# A nanobody interface with a PD-(D/E)XK nuclease superfamily protein

The target is a PD-(D/E)XK nuclease superfamily protein from *Halanaerobium*.

Target sequence: MTEAEMVKICYDKFKVNNNYKNIIREVPFLSRSIDMVLVTHKNEIVSIEFKLKNWKQAIKQALDHKNGADRAYICMPEPPTGFNKLFIEELKERGIGLIEFNPADDAINFIIEAEKNDNRWFPNINSLKDIVNRIANKKIFAI

Starting nanobody, numbered sequentially along the chain: QVQLVESGGGLVQPGRSLRLSCAASGYSISTLLTAWYRQAPGKQRELVASILFATFINYADSVKGRFTISRDNGKNTVYLQMNSLKPEDTAVYYCNVRALKYWGQGTQVTVSS

This is the structural model for those sequences.
Amino acid sequence: MTEAEMVKICYDKFKVNNNYKNIIREVPFLSRSIDMVLVTHKNEIVSIEFKLKNWKQAIKQALDHKNGADRAYICMPEPPTGFNKLFIEELKERGIGLIEFNPADDAINFIIEAEKNDNRWFPNINSLKDIVNRIANKKIFAI
Amino acid sequence: QVQLVESGGGLVQPGRSLRLSCAASGYSISTLLTAWYRQAPGKQRELVASILFATFINYADSVKGRFTISRDNGKNTVYLQMNSLKPEDTAVYYCNVRALKYWGQGTQVTVSS
């Protein structure tokens, strides 16, 4: 299973449950691309970084998301030995959430809640919220 | 080292109530998915209720309306309030923190005339 396959499976599942106003993949932010952004019905911006194994890199990338997202998550398949204890400690310390992906049945479960982020970077023009709103508006006009 | 200690089990008559506690020590569980499972003799362990703070509370269909899961972050404790107990609720009840795969030792609940 590749990261791209896991992203697609999760995208399809998030669409079906109708809990989100918008779901956007590959969102440009700070010269990089966020794998997935969920927009809640209360207009919270939730970022998700997907990784198969490299949880240290996943944390680094999720910390970058916190410059613009209200909540930041990492989605990973659980390894056979369980998640690394240092990974879990870093997630809690930094307020990053965890979504468990089960490749056997493609189930996704939120298992650590992300902290609401009050320390967002605030550019006047290119905030993540502004970028997401522009993408969402293009979808509306394309109908 | 994380420890989970279940308590509050016992022998009760049908229709009575019990309150189970799962006290965690050595680690804060306030943002972690925590669940109650039960296992009756000769049966598979089954999910009873789960809580992820703020928005995620789930119950098995067999306990909806009778059982309530809750969390006290100040005591680092998750509770299961069990009302209108039935003989089929007889089991060992276990507490679990999903992300860490920690399990308690269990507390026996017996509902019998």

All structures and binding effects described here are computed and await experimental testing.

## Around the target's Phe110 and Ile111

The first candidate combines L33N in CDR1 with R98H in CDR3 and is expected to reduce affinity sharply. In the starting binder, Leu33 lies against target Ile111 and pairs with it through a backbone hydrogen bond, while Arg98 touches Ile111 and forms a salt bridge with target Glu100. The candidate cannot be placed reliably, leaving either substitution a possible cause.

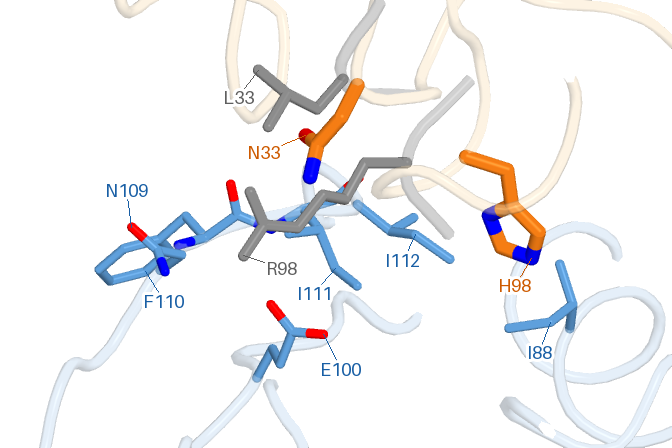
L33N and R98H, overlaid on the earlier pose near Glu100 and Ile111, with old side chains gray, new ones orange and target residues blue. Only one of the repeated predictions is pictured each time, with dashes for its possible hydrogen bonds; only those that persist from model to model count as bonds in the text.

T34I, in CDR1, is expected to enhance affinity and is carried forward. Neither side chain contacts the target consistently, but binder Tyr27 gains a hydrogen bond to target Glu89. The effect may be indirect, perhaps through better support of the loop.

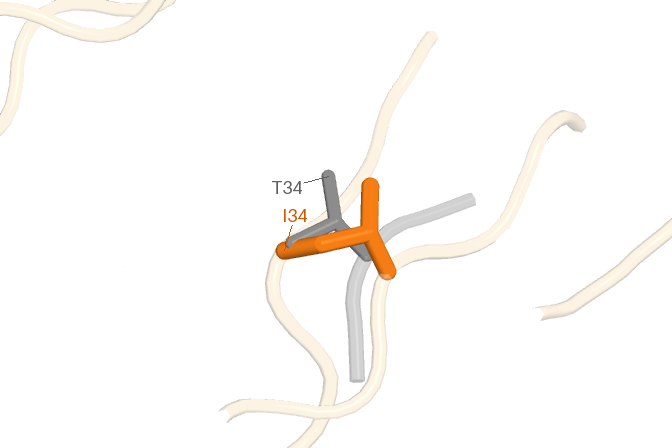
T34I, with no target residue close enough to be drawn.

A large loss of affinity is expected from L52F in CDR2 together with A99L in CDR3, and neither is kept. Binder Leu52 rests against target Phe110, Ile112 and Glu113, and binder Ala99 also meets Ile112. Enlarging both may crowd this patch, although the model gives no dependable pose to show it.

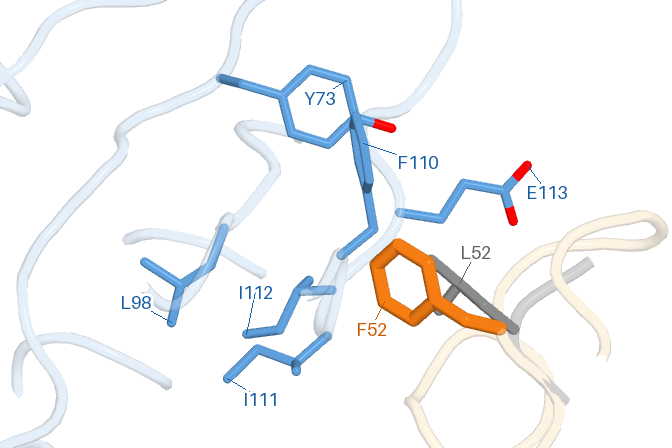
L52F, overlaid on the earlier pose near target Phe110, Ile112 and Glu113.

With F56T in CDR2, expected affinity is essentially unchanged, so the best design so far stands. Binder Phe56 leans on target Phe110, whereas threonine makes no lasting contact. This aromatic pairing appears dispensable.

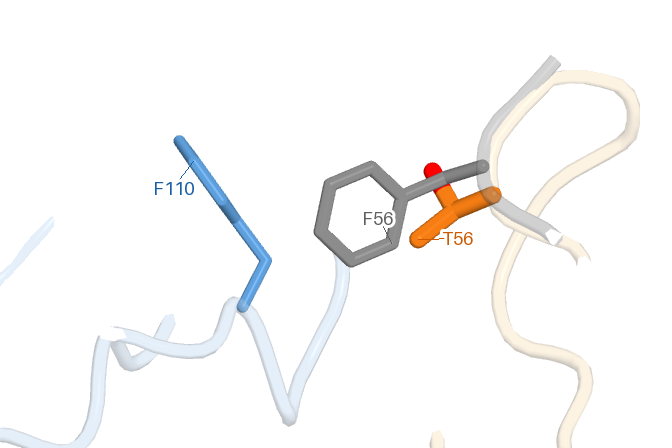
F56T beside target Phe110.

## Lys92 and the neighbouring surface

The CDR1 substitution S28T is expected to leave affinity about the same and is not adopted. Serine and threonine both hydrogen-bond to target Lys92 through the backbone, which may explain why an extra methyl group matters little.

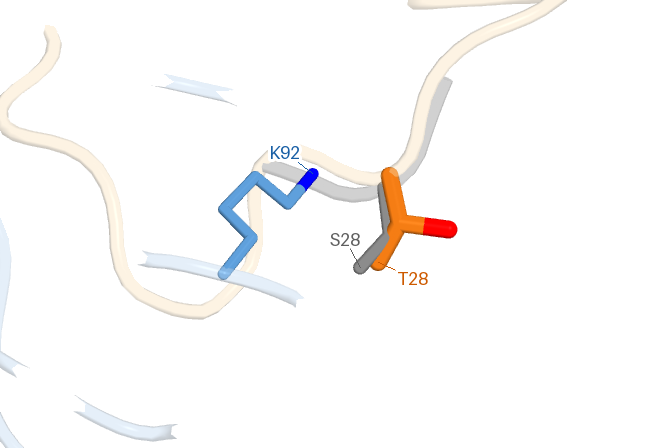
S28T beside target Lys92.

Pairing T31D in CDR1 with L52I in CDR2 is expected to reduce affinity, and both are set aside. Binder Asp31 keeps the backbone hydrogen bond to target Glu113 and adds a salt bridge to Lys92. Binder Ile52 still meets Phe110 and Ile112 but exchanges Glu113 for Ile111. Meanwhile, binder Tyr27 loses its hold on target Glu89. The new charge pair apparently does not offset the other changes.

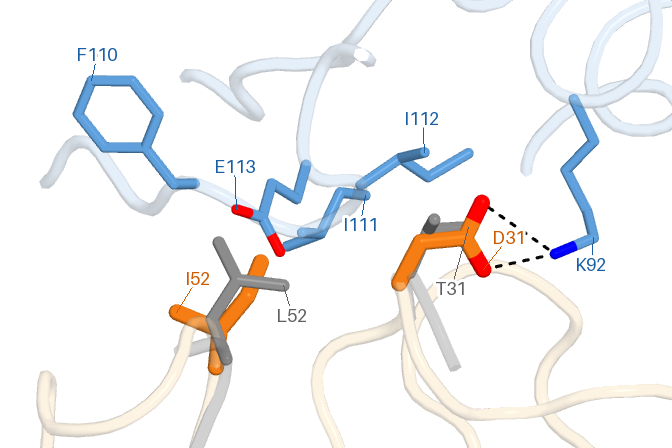
T31D and L52I near target Lys92 and Phe110 through Glu113.

The candidate carrying S28K and L32W, both in CDR1, is expected to reduce affinity greatly and is dropped. Before the change, binder Ser28 bonds to target Lys92 and Leu32 sits against target Ile112; afterwards, the pose is uncertain. Repulsion between the lysines and the bulk of tryptophan are both plausible causes.

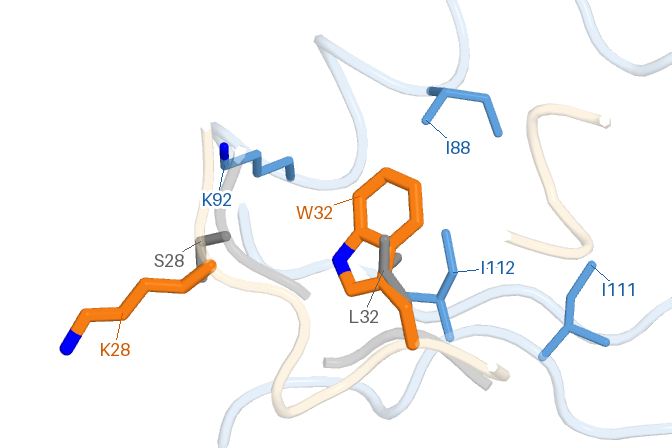
S28K and L32W near target Ile88, Lys92 and Ile112.

For Y27R in CDR1 with L52S in CDR2, the expectation is much lower affinity, and the best design so far remains. Binder Tyr27 had bonded to target Glu89 and lain along Lys92, while Leu52 covered Phe110 and Ile112. No trustworthy pose emerges. Arginine might repel Lys92, and serine offers little nonpolar surface, but their effects cannot be separated.

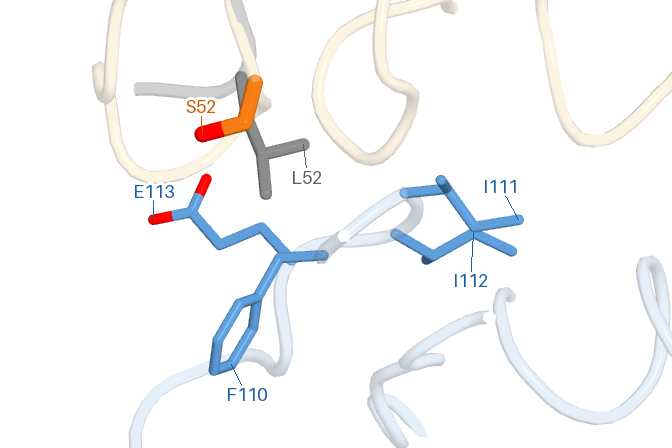
L52S, overlaid on the earlier pose near target Phe110 through Glu113.

## The acidic residues and the helix face

F56N in CDR2 and R98H in CDR3 are together expected to enhance affinity, and both are carried forward. Binder Asn56 only grazes target Phe110. Binder His98 replaces arginine's salt bridges to target Glu78 and Glu100 with a hydrogen bond to Glu100, while staying against Ile111. Binder Leu32 now also reaches Lys92, and Leu52 reaches Ile111, suggesting a closer fit, though neither substitution can be credited alone. Since histidine is accommodated here, L33N becomes the likelier source of the first candidate's loss.

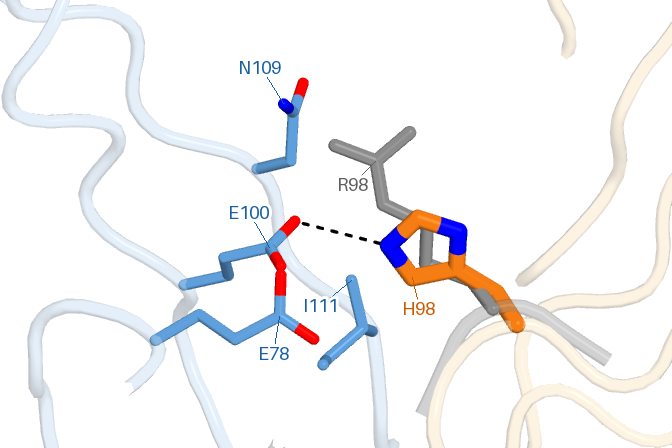
R98H near target Glu78, Glu100 and Ile111.

Combining T31G in CDR1 with F53T in CDR2 is expected to enhance affinity, giving a new best design so far. Binder Gly31 preserves the backbone hydrogen bond to target Glu113, and Thr53 touches Glu113 as phenylalanine did. These unchanged contacts do not explain the gain, though smaller residues may settle more easily beside the acidic loop.

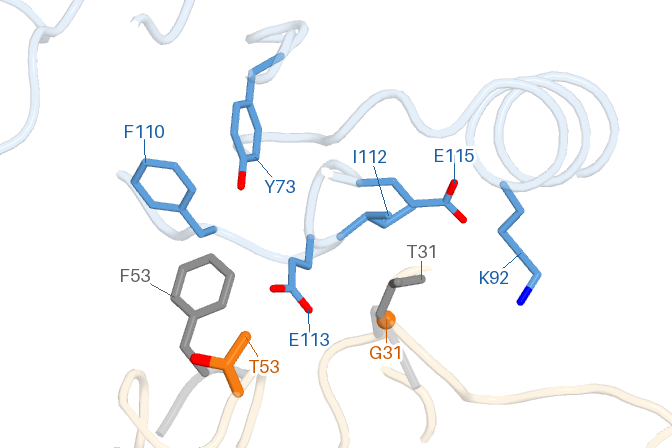
T31G and F53T near target Glu113 and Glu115.

Expected affinity falls steeply with N56L in CDR2 plus L100W in CDR3, and neither is retained. Binder Asn56 had only brushed target Phe110, whereas Leu100 rested on Ile88 in the target helix. The candidate has no reliable placement. Because position 56 has accepted quite different residues, tryptophan crowding the helix is the more likely explanation.

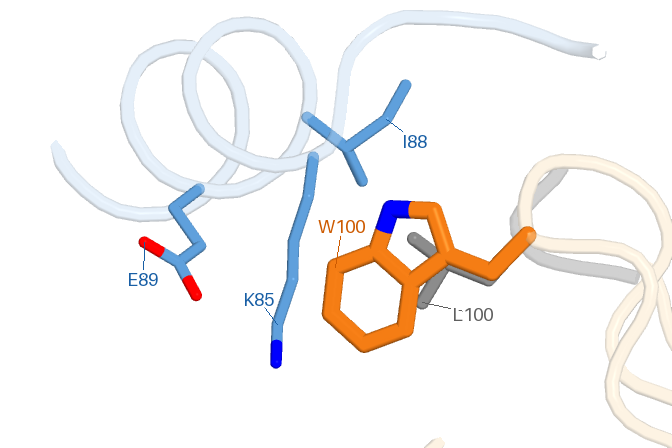
L100W near target Lys85, Ile88 and Glu89.

L32F in CDR1 with L100Q in CDR3 is expected to reduce affinity substantially, and the pair is discarded. Binder Phe32 keeps leucine's contacts with target Lys92 and Ile112 and extends to Ile88, which the more polar Gln100 still touches. However, binder Tyr27 no longer lies against Glu89 and Lys92, and Ser28 loses its bond to Lys92. The larger ring may displace this stretch of CDR1, though glutamine could also contribute.

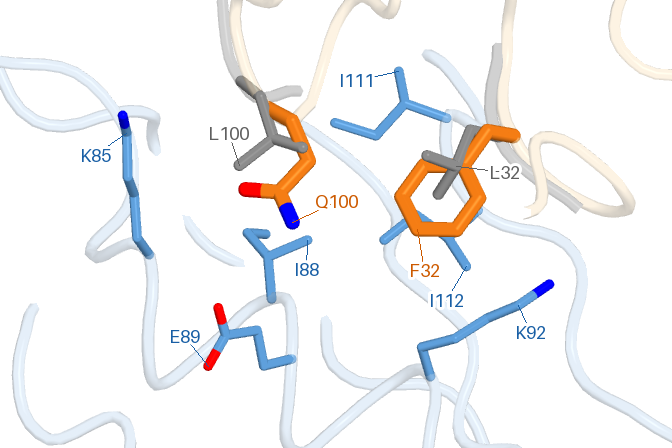
L32F and L100Q near target Ile88, Lys92 and Ile112.

## CDR1 along Ile111 to Glu113

The CDR1 substitution L33I is expected to reduce affinity and is not kept. Like leucine, isoleucine touches target Ile111 and pairs with its backbone. The contacts therefore do not account for the loss, although branching nearer the main chain may fit less well.

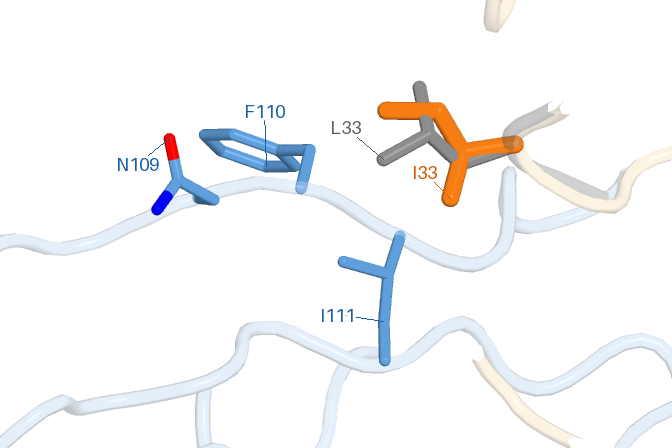
L33I beside target Asn109, Phe110 and Ile111.

Lower affinity is expected from G31N in CDR1 with T53I in CDR2, so the best design so far is unchanged. Binder Asn31 retains the backbone bond to target Glu113 and also presses against that residue, and Ile53 touches it as threonine did. Binder Ala99 additionally reaches target Ile88. More contact brings no predicted benefit, perhaps because added bulk hinders hydration of the glutamate.

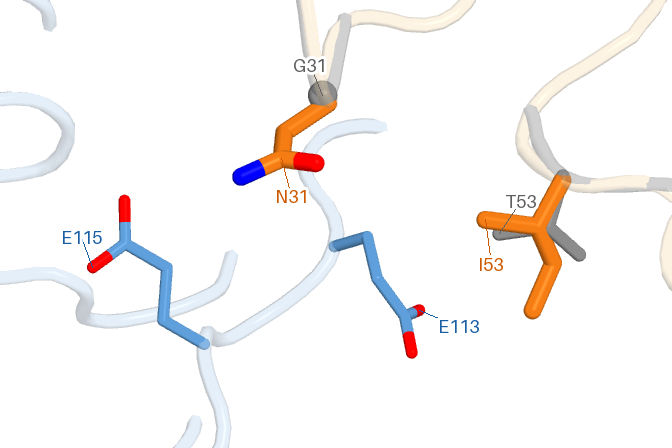
G31N and T53I near target Glu113 and Glu115.

On its own, L32W in CDR1 is expected to reduce affinity severely and is left out. Tryptophan adds target Ile88 to leucine's contacts with Lys92 and Ile112, but binder Tyr27 no longer lies against Glu89, and Ser28 loses its bond to Lys92. The resemblance to the Phe32 candidate suggests that an aromatic ring here disturbs the neighbouring loop. Tryptophan could also suffice to explain the earlier loss alongside S28K.

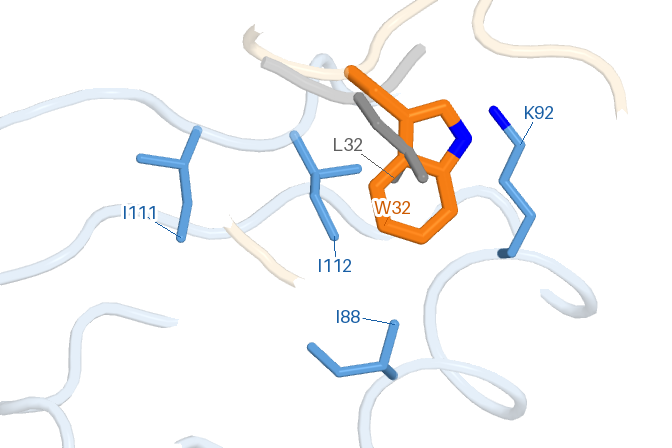
L32W near target Ile88, Lys92 and Ile112.

L33Y, in CDR1, is expected to reduce affinity markedly and is not adopted. Tyrosine keeps both the side-chain contact and the backbone bond with target Ile111, so no lost interaction explains the result. Taken with the isoleucine and asparagine candidates, it suggests a preference for leucine's particular shape and nonpolar character.

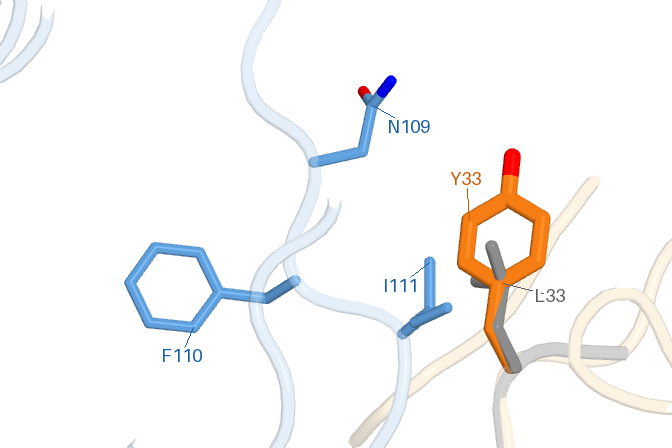
L33Y beside target Asn109, Phe110 and Ile111.

## The interface as a whole

The best design overall carries T31G, T34I, F53T, F56N and R98H. Its interface is modelled with confidence, and its predicted affinity is far higher than that of the starting nanobody.

Final sequence: QVQLVESGGGLVQPGRSLRLSCAASGYSISGLLIAWYRQAPGKQRELVASILTATNINYADSVKGRFTISRDNGKNTVYLQMNSLKPEDTAVYYCNVHALKYWGQGTQVTVSS

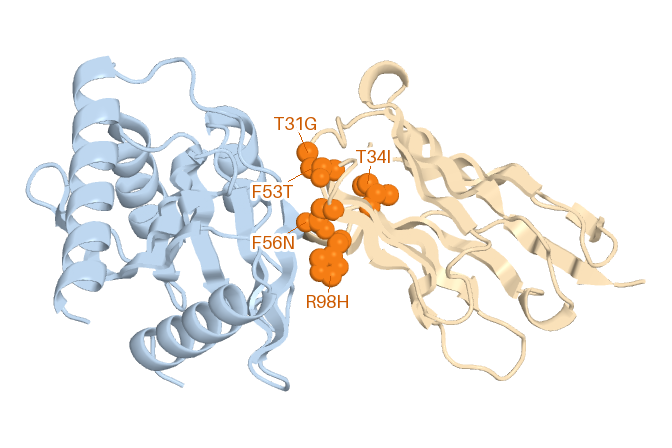
The final complex, with the target pale blue, the binder pale orange and side chains that differ from the start as orange spheres.

The predictions favor a binder that pairs its backbone with target Ile111 and Glu113, through positions 33 and 31, and covers the nearby nonpolar surface with moderately sized aliphatic side chains. Binder Leu32, Leu33, Leu52 and Ala99 cover Phe110 through Ile112, and Leu100 meets Ile88. The evidence for leucine is most direct at 32 and 33, since positions 52, 99 and 100 change only in pairs.

Along the target helix, the favored arrangement keeps binder Tyr27 against Glu89 and Lys92, with serine or threonine at 28 bonding to Lys92. Binder Lys101, paired with target Glu78, and Tyr102, against Lys85, complete the interface but remain untested. The models also favor Ile34 away from the target, small Gly31 with Thr53 beside Glu113, and His98 at Glu100 in combination with Asn56, a position that needs little target contact.

The changes to avoid, by these predictions, are aromatic rings at binder positions 32 and 33, isoleucine at 33 and probably added bulk at 52, 99 or 100. New contacts, even a salt bridge, are not favored when they come at the cost of CDR1's hold on target Glu89 and Lys92.